# Designing a minibinder for an archaeal SCP2 domain-containing protein

The target is an SCP2 domain-containing protein from an archaeon.

Target sequence: MVHELQDLNKWTEYIERLTKEFHDLPEVPPILASIEPTLFQYNLTDHPELNFWHAFNKNGIRGGMGENTEDKDFIKLIHKADFEVVRKVFSGEQNPVEATMAGIYVVEGDMAKLMACTPLLPLQVKAHEKVI

Starting binder: SRVERLMRRVLEKAMEDDQEEAKKAAKELAAELYPVMTPDDRKESEEGLDILENADPKQKNIFRLQAVAFVLLMRKVYERALAAQ

Predicted structure:
């Protein structure tokens, strides 16, 4: 059984709408002011054609499909998991602590910088709720 | 080993929402690994401990995520040190 968002067109539309809602959350600007520019690259291990990214800096949240090779001065944190795991983390159906401890969600990069970005993660779920 | 026990203790205490014991274990873990840290590891460790120390105690889910990320940092240091033996 394949989830309906497991389709490039639908996933692209979802990520675009999610990114806009995420950017517009009033809780976001104070958090972005407190972190260094950071890039979350999402590499979906079973469906790399659905890879996407979010870039965070003081001016807001940008997003896109594929690989971000343009923001070379951003701190890069690579998130690796199967599509369904990432989808469920974004929807709030999957607890990211549990996914990480089980080894089905992996982050590569500077862990202190990941820690600094953790306040954004519940807001990501809040953005999802505004899209659906 | 003591490192492995401390890593487990940080996670267990964070999941129990015993943030003070989790922070204490995190400091002990960083101290245990300090001799094998590179200068970059030490900077990263100090930033991580500061984040845990300044966490909003009411934001329990954020603290749990931060604790997991901190343990992953320490595991990286530990595994690299074991490979160098």
């Amino acid at each position: 059984m394949v989830h309906e968002l497991q389709d490039l067109n639908k996933w692209t539309e979802y990520i675009e709408r999610l990114t806009k809602e995420f950017h517009d959350l009033p809780e976001v600007p104070p958090i972005l002011a407190s972190i260094e520019p950071t890039l979350f690259q999402y590499n979906l291990t079973d469906h790399p054609e659905l890879n996407f990214w979010h870039a965070f800096n003081k001016n807001g949240i940008r997003g896109g499909m594929g690989e971000n090779t343009e923001d070379k001065d951003f701190i890069k944190l690579i998130h690796k998991a199967d599509f369904e795991v990432v989808r469920k983390v974004f929807s709030g159906e999957q607890n990211p602590v549990e996914a990480t401890m089980a080894g089905i969600y992996v982050v590569e990069g500077d862990m202190a910088k990941l820690m600094a970005c953790t306040p954004l993660l519940p807001l990501q779920v809040k953005a999802h709720e505004k899209v659906i | 080993s003591r490192v492995e026990r401390l890593m487990r203790r940080v996670l267990e205490k964070a999941m129990e929402d015993d943030q003070e014991e989790a922070k204490k274990a995190a400091k002990e873990l960083a101290a245990e690994l300090y001799p094998v840290m590179t200068p970059d590891d030490r900077k990263e460790s100090e930033e991580g401990l500061d984040i845990l120390e300044n966490a909003d105690p009411k934001q329990k889910n954020i603290f749990r995520l931060q604790a997991v990320a901190f343990v992953l940092l320490m595991r990286k240091v530990y595994e690299r040190a074991l490979a160098a033996q």

Every structure and binding outcome here is computed, not measured.

## Binder helices 3 and 4

Would you expect I62D to destabilise the complex, relative to the template (the best design so far)? Yes, the predicted loss is large. In the template, I62 on binder helix 4 rests against target P119 and P122. The variant cannot be placed reliably, so its contacts are unknown, but a charged aspartate is probably a poor partner for nonpolar proline rings.

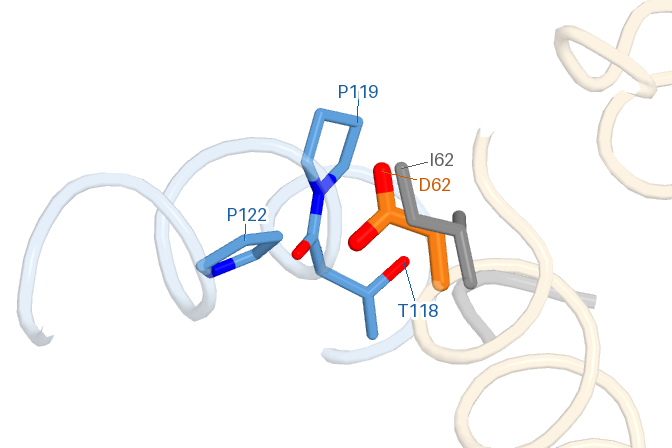
I62D near target T118, P119 and P122, with the old side chain gray, the new one orange and target residues blue. Throughout, dashed lines are the polar contacts of just the one model drawn; only those that persist from model to model count as bonds in the text.

Does the I51Y variant gain or lose affinity? It is predicted to lose a great deal. On binder helix 3, tyrosine meets target M115 and A116 just as isoleucine does. Nearby, however, binder E44 loses its hydrogen bond to the target's M111 backbone and its contact with A112, suggesting that the bulky ring shifts the helix.

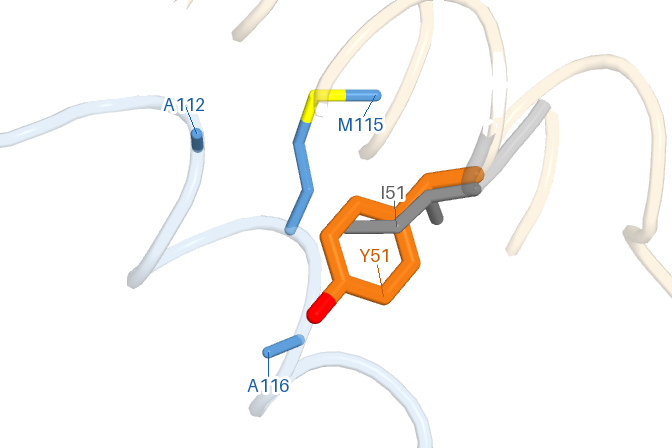
I51Y with target A112, M115 and A116.

What is the net effect of V68M on binding? A large predicted loss. The helix 4 valine sits against target T100 and M101, whereas methionine meets V97 and T100. Binder L11 and L65 gain contacts, but E44 loses its backbone hydrogen bond and E47 its salt bridge to target K113. The longer side chain may change how the whole binder sits.

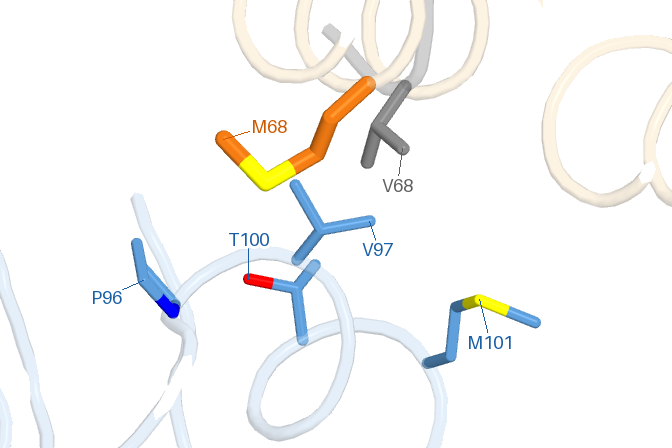
V68M with target P96, V97, T100 and M101.

How should L65E/V68L rank against the template? Far below it in predicted binding. On helix 4, position 65 trades target P96 for L121 while keeping V97 and T118, and position 68 again trades M101 for V97. A charge on this nonpolar patch could be costly, as could the larger residue at 68, but the pair does not separate them.

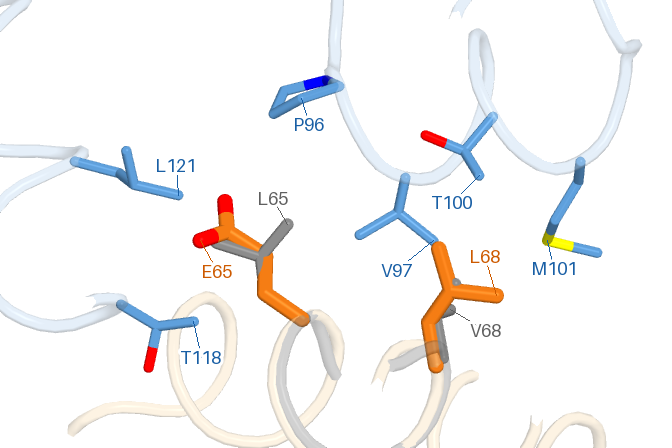
L65E/V68L with target P96, V97, T100, M101, T118 and L121.

## Around target N95, V97 and M101

Is L11E likely to destabilise the complex? No, it is predicted to stabilise it, and the variant becomes the template. The leucine on binder helix 1 only grazes target M101, while glutamate makes fuller contact. Its methylene groups may lie against the methionine while its charged tip stays in water.

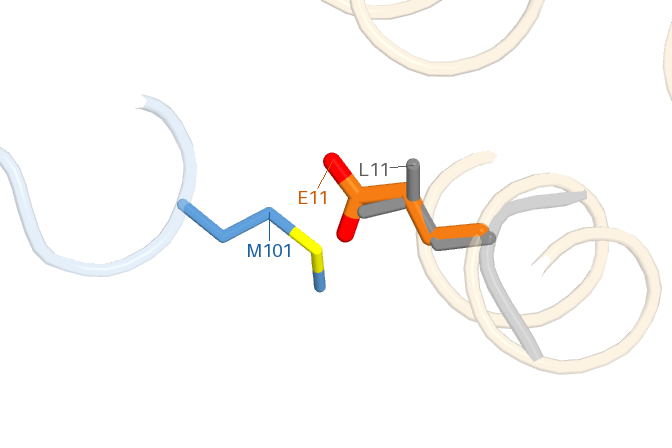
L11E beside target M101.

Does adding N61E raise or lower affinity? Predicted affinity rises, so this swap is also carried forward. The asparagine on helix 4 merely brushes target V97, whereas glutamate forms a hydrogen bond with target N95. Its extra length plausibly brings the carboxylate within reach of a polar partner.

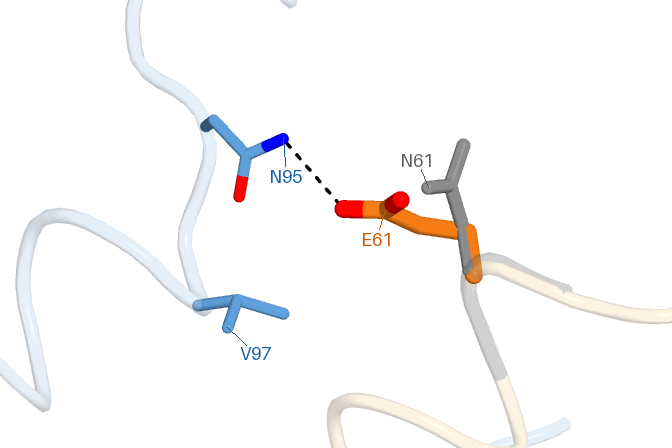
N61E with target N95 and V97.

What does V68E do to binding overall? It causes a large predicted loss. Glutamate leaves target T100 and M101 for V97, and binder L72 comes into contact with that patch. Meanwhile, binder E11 and M15 lose their holds on target M101 and V97, and E44 loses its backbone hydrogen bond. Every replacement at 68 gives up M101, which suggests that the site suits valine's compact, branched shape.

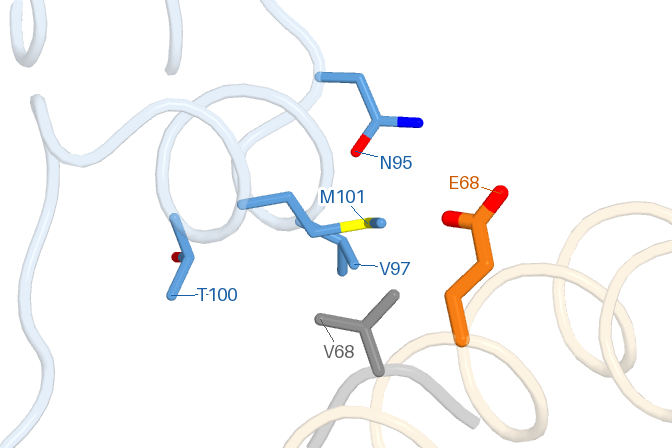
V68E with target N95, V97, T100 and M101.

## The stretch from target D110 to T118

Where does F70M/L73M rank against the template? Above it in predicted binding, making it the new template. On helix 4, M70 keeps the phenylalanine's contact with target M115. M73 keeps target M111 and adds A112, which binder E44 no longer touches. Flexible methionines may mould better to this methionine-rich surface, though neither swap can be credited alone.

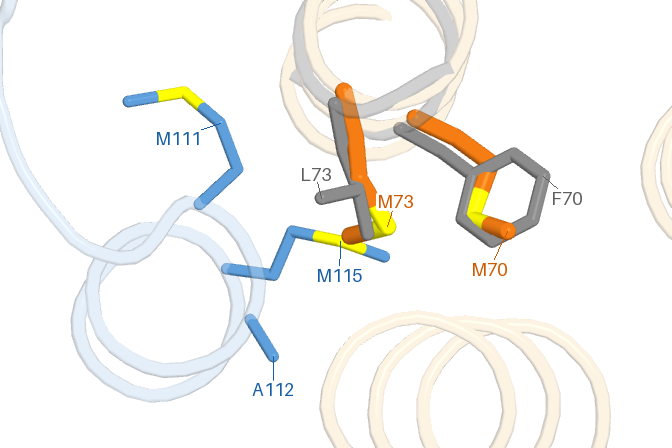
F70M/L73M with target M111, A112 and M115.

Would you expect E44L/Q66L to destabilise the complex? Yes, severely, according to the prediction. Binder E44 lies against target D110, a like charge, but hydrogen bonds to the M111 backbone. Q66 on helix 4 hydrogen bonds to target T118 and the M115 backbone.

Leucines cannot make these bonds: L66 keeps only nonpolar contact, and L44 just skims D110 and A112. Binder I51 and L52 also lose target A116 and M115, respectively. The missing polar anchors probably outweigh any relief from charge repulsion.

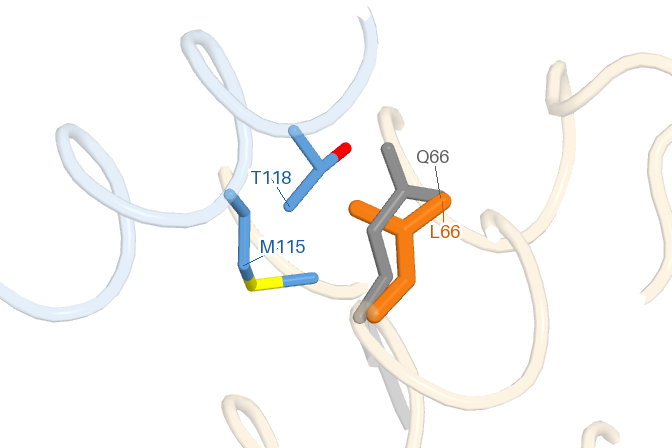
Q66L with target M115 and T118.

Does E44Q/I51K gain or lose affinity? It loses heavily in the model. Q44 still touches target D110 without the like charge, but lacks the backbone hydrogen bond. K51 keeps target M115 and A116 while bringing a charge to a nonpolar spot. Binder V68 and L72 gain contacts, and M70 loses target M115. Either swap could be responsible.

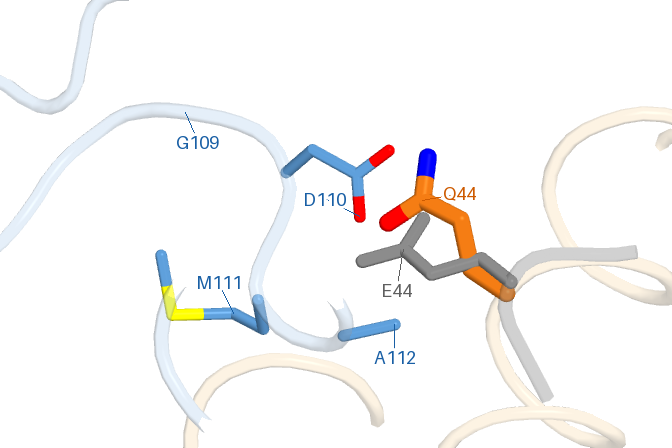
E44Q with target G109, D110, M111 and A112.

What is the net effect of E47Q? Essentially none is predicted, and the template stays. The helix 3 glutamate forms a salt bridge with target K113 but also lies near the negative D110. Glutamine hydrogen bonds to K113 instead, so the lost attraction and the lost repulsion may roughly cancel.

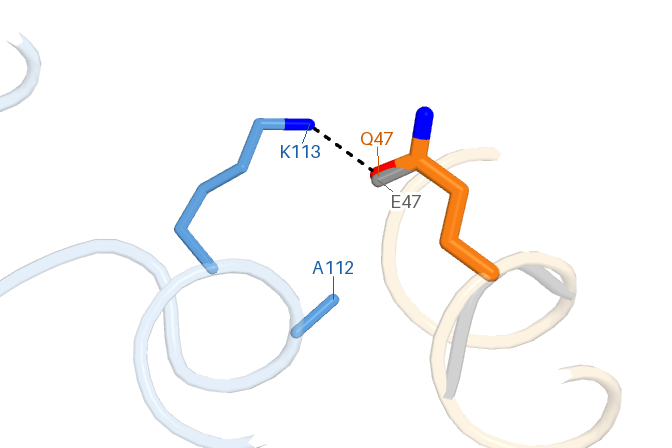
E47Q with target A112 and K113.

## The target's P119 and P122

How should I62V rank against the template? About level in predicted binding, so it is not adopted. Valine touches target T118, P119 and P122, as isoleucine does in the current template. Taken with I62D, this suggests that a nonpolar side chain matters more here than isoleucine's extra carbon.

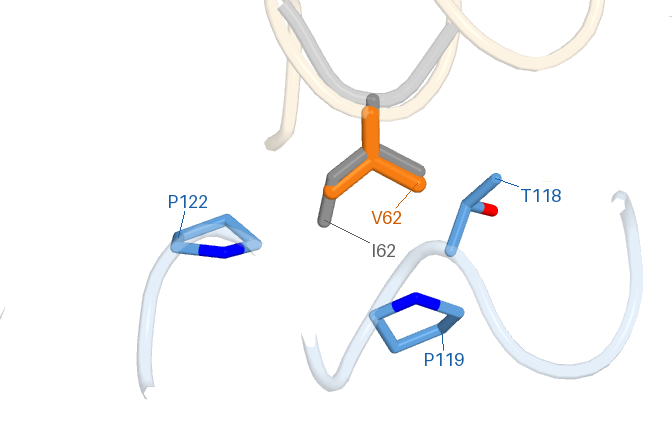
I62V with target T118, P119 and P122.

## Around target M111 and M115

Should E44V/M70A destabilise the complex? Yes, a loss of stability is predicted. V44 touches target D110 but cannot supply the hydrogen bond to M111, and A70 still meets M115 with much less side chain. Binder L72 gains target T100, while M73 loses A112. Every swap at 44 removes the same hydrogen bond and fares worse, although each comes with a second change that could share the blame.

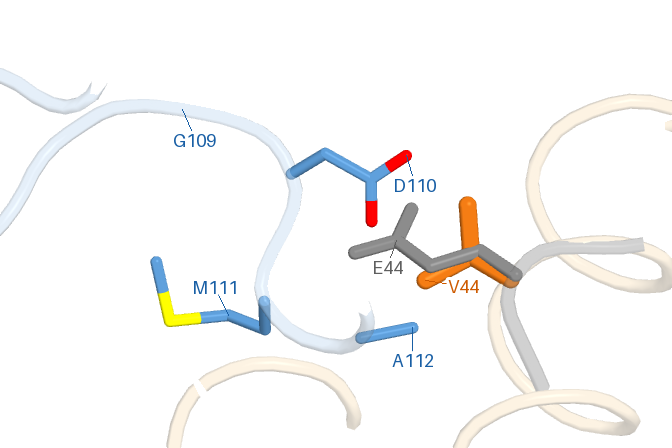
E44V with target G109, D110, M111 and A112.

Does L52M/L72K gain or lose affinity? Neither: predicted affinity is about the same, and the template is kept. M52 on helix 3 preserves the leucine's contact with target M115. On helix 4, L72 only grazes target T100 and M111, and lysine lies against M111, perhaps with its charge in water. Binder Q66 loses its hydrogen bond to the M115 backbone, so that bond appears dispensable in this setting.

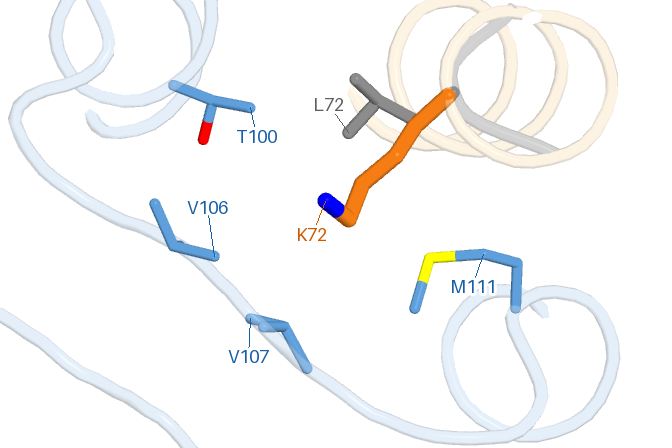
L72K with target T100, V106, V107 and M111.

What happens to binding with L52P? A large loss is predicted. Leucine rests against target M115, but the proline variant has no dependable modelled position on the target. Proline lacks a backbone NH and tends to disrupt helices, so the likely problem is distortion of binder helix 3.

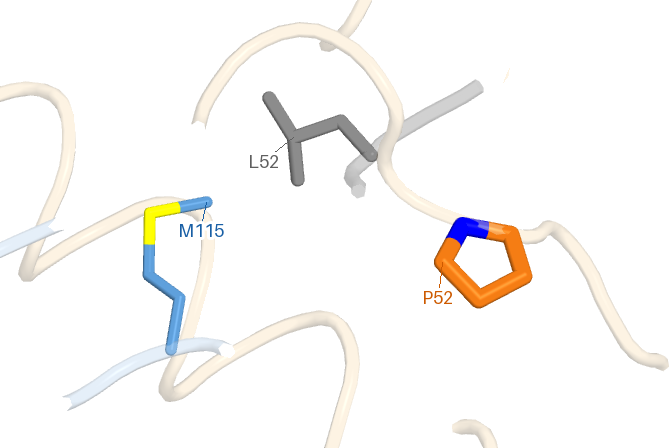
L52P near target M115, with the variant laid onto the earlier design's pose.

Where does M73Y rank against the template? Far below it in predicted binding. Tyrosine keeps target M111 but gives up A112, and binder A69 loses target M115. The rigid ring may prop helix 4 away from a surface that accommodates both leucine and methionine.

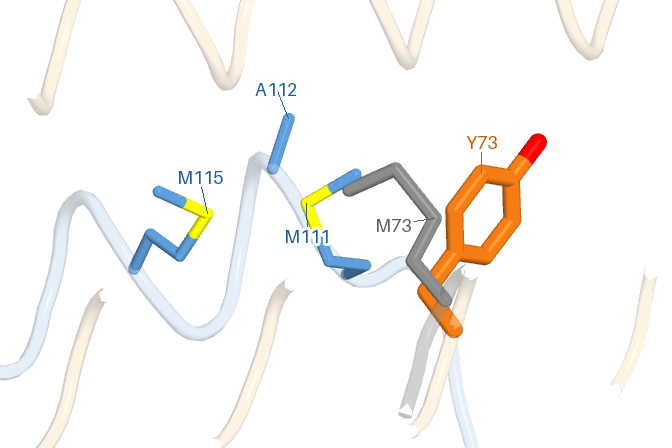
M73Y with target M111, A112 and M115.

## What this target wants from a binder

The best design carries L11E/N61E/F70M/L73M and is predicted to bind far better than the start.

Final binder: SRVERLMRRVEEKAMEDDQEEAKKAAKELAAELYPVMTPDDRKESEEGLDILENADPKQKEIFRLQAVAMVLMMRKVYERALAAQ

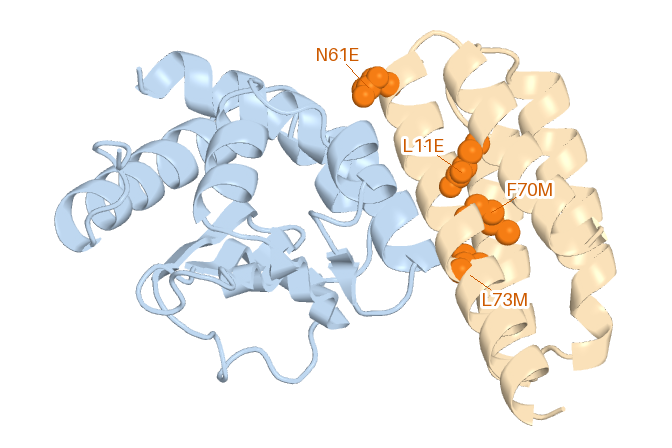
The whole final complex, with the target pale blue, the binder pale orange and side chains that differ from the start as orange spheres.

The predictions favor a closely fitted nonpolar core on binder helices 3 and 4. Target M115 is its hub, surrounded by binder I51, L52, Q66, A69 and M70. Position 68 favors compact valine against target T100 and M101, with L65 alongside on target P96 and V97. Isoleucine or valine at 62 suits the target's P119 and P122, and methionines at 70 and 73 are favored as a pair.

Around that core, the predictions favor glutamate at binder position 11 against target M101, and at 61 for a hydrogen bond to target N95. E44 and Q66 look worth keeping for their hydrogen bonds, though both were replaced only in paired swaps. There is more freedom at 47, where glutamate or glutamine serves target K113, and at 52 and 72, which together accept methionine and lysine.

The predictions argue against tyrosine at 51 or 73, longer side chains at 68, charge at 62 and proline at 52. Charges at 51 and 65 are also suspect, on the weaker evidence of paired swaps.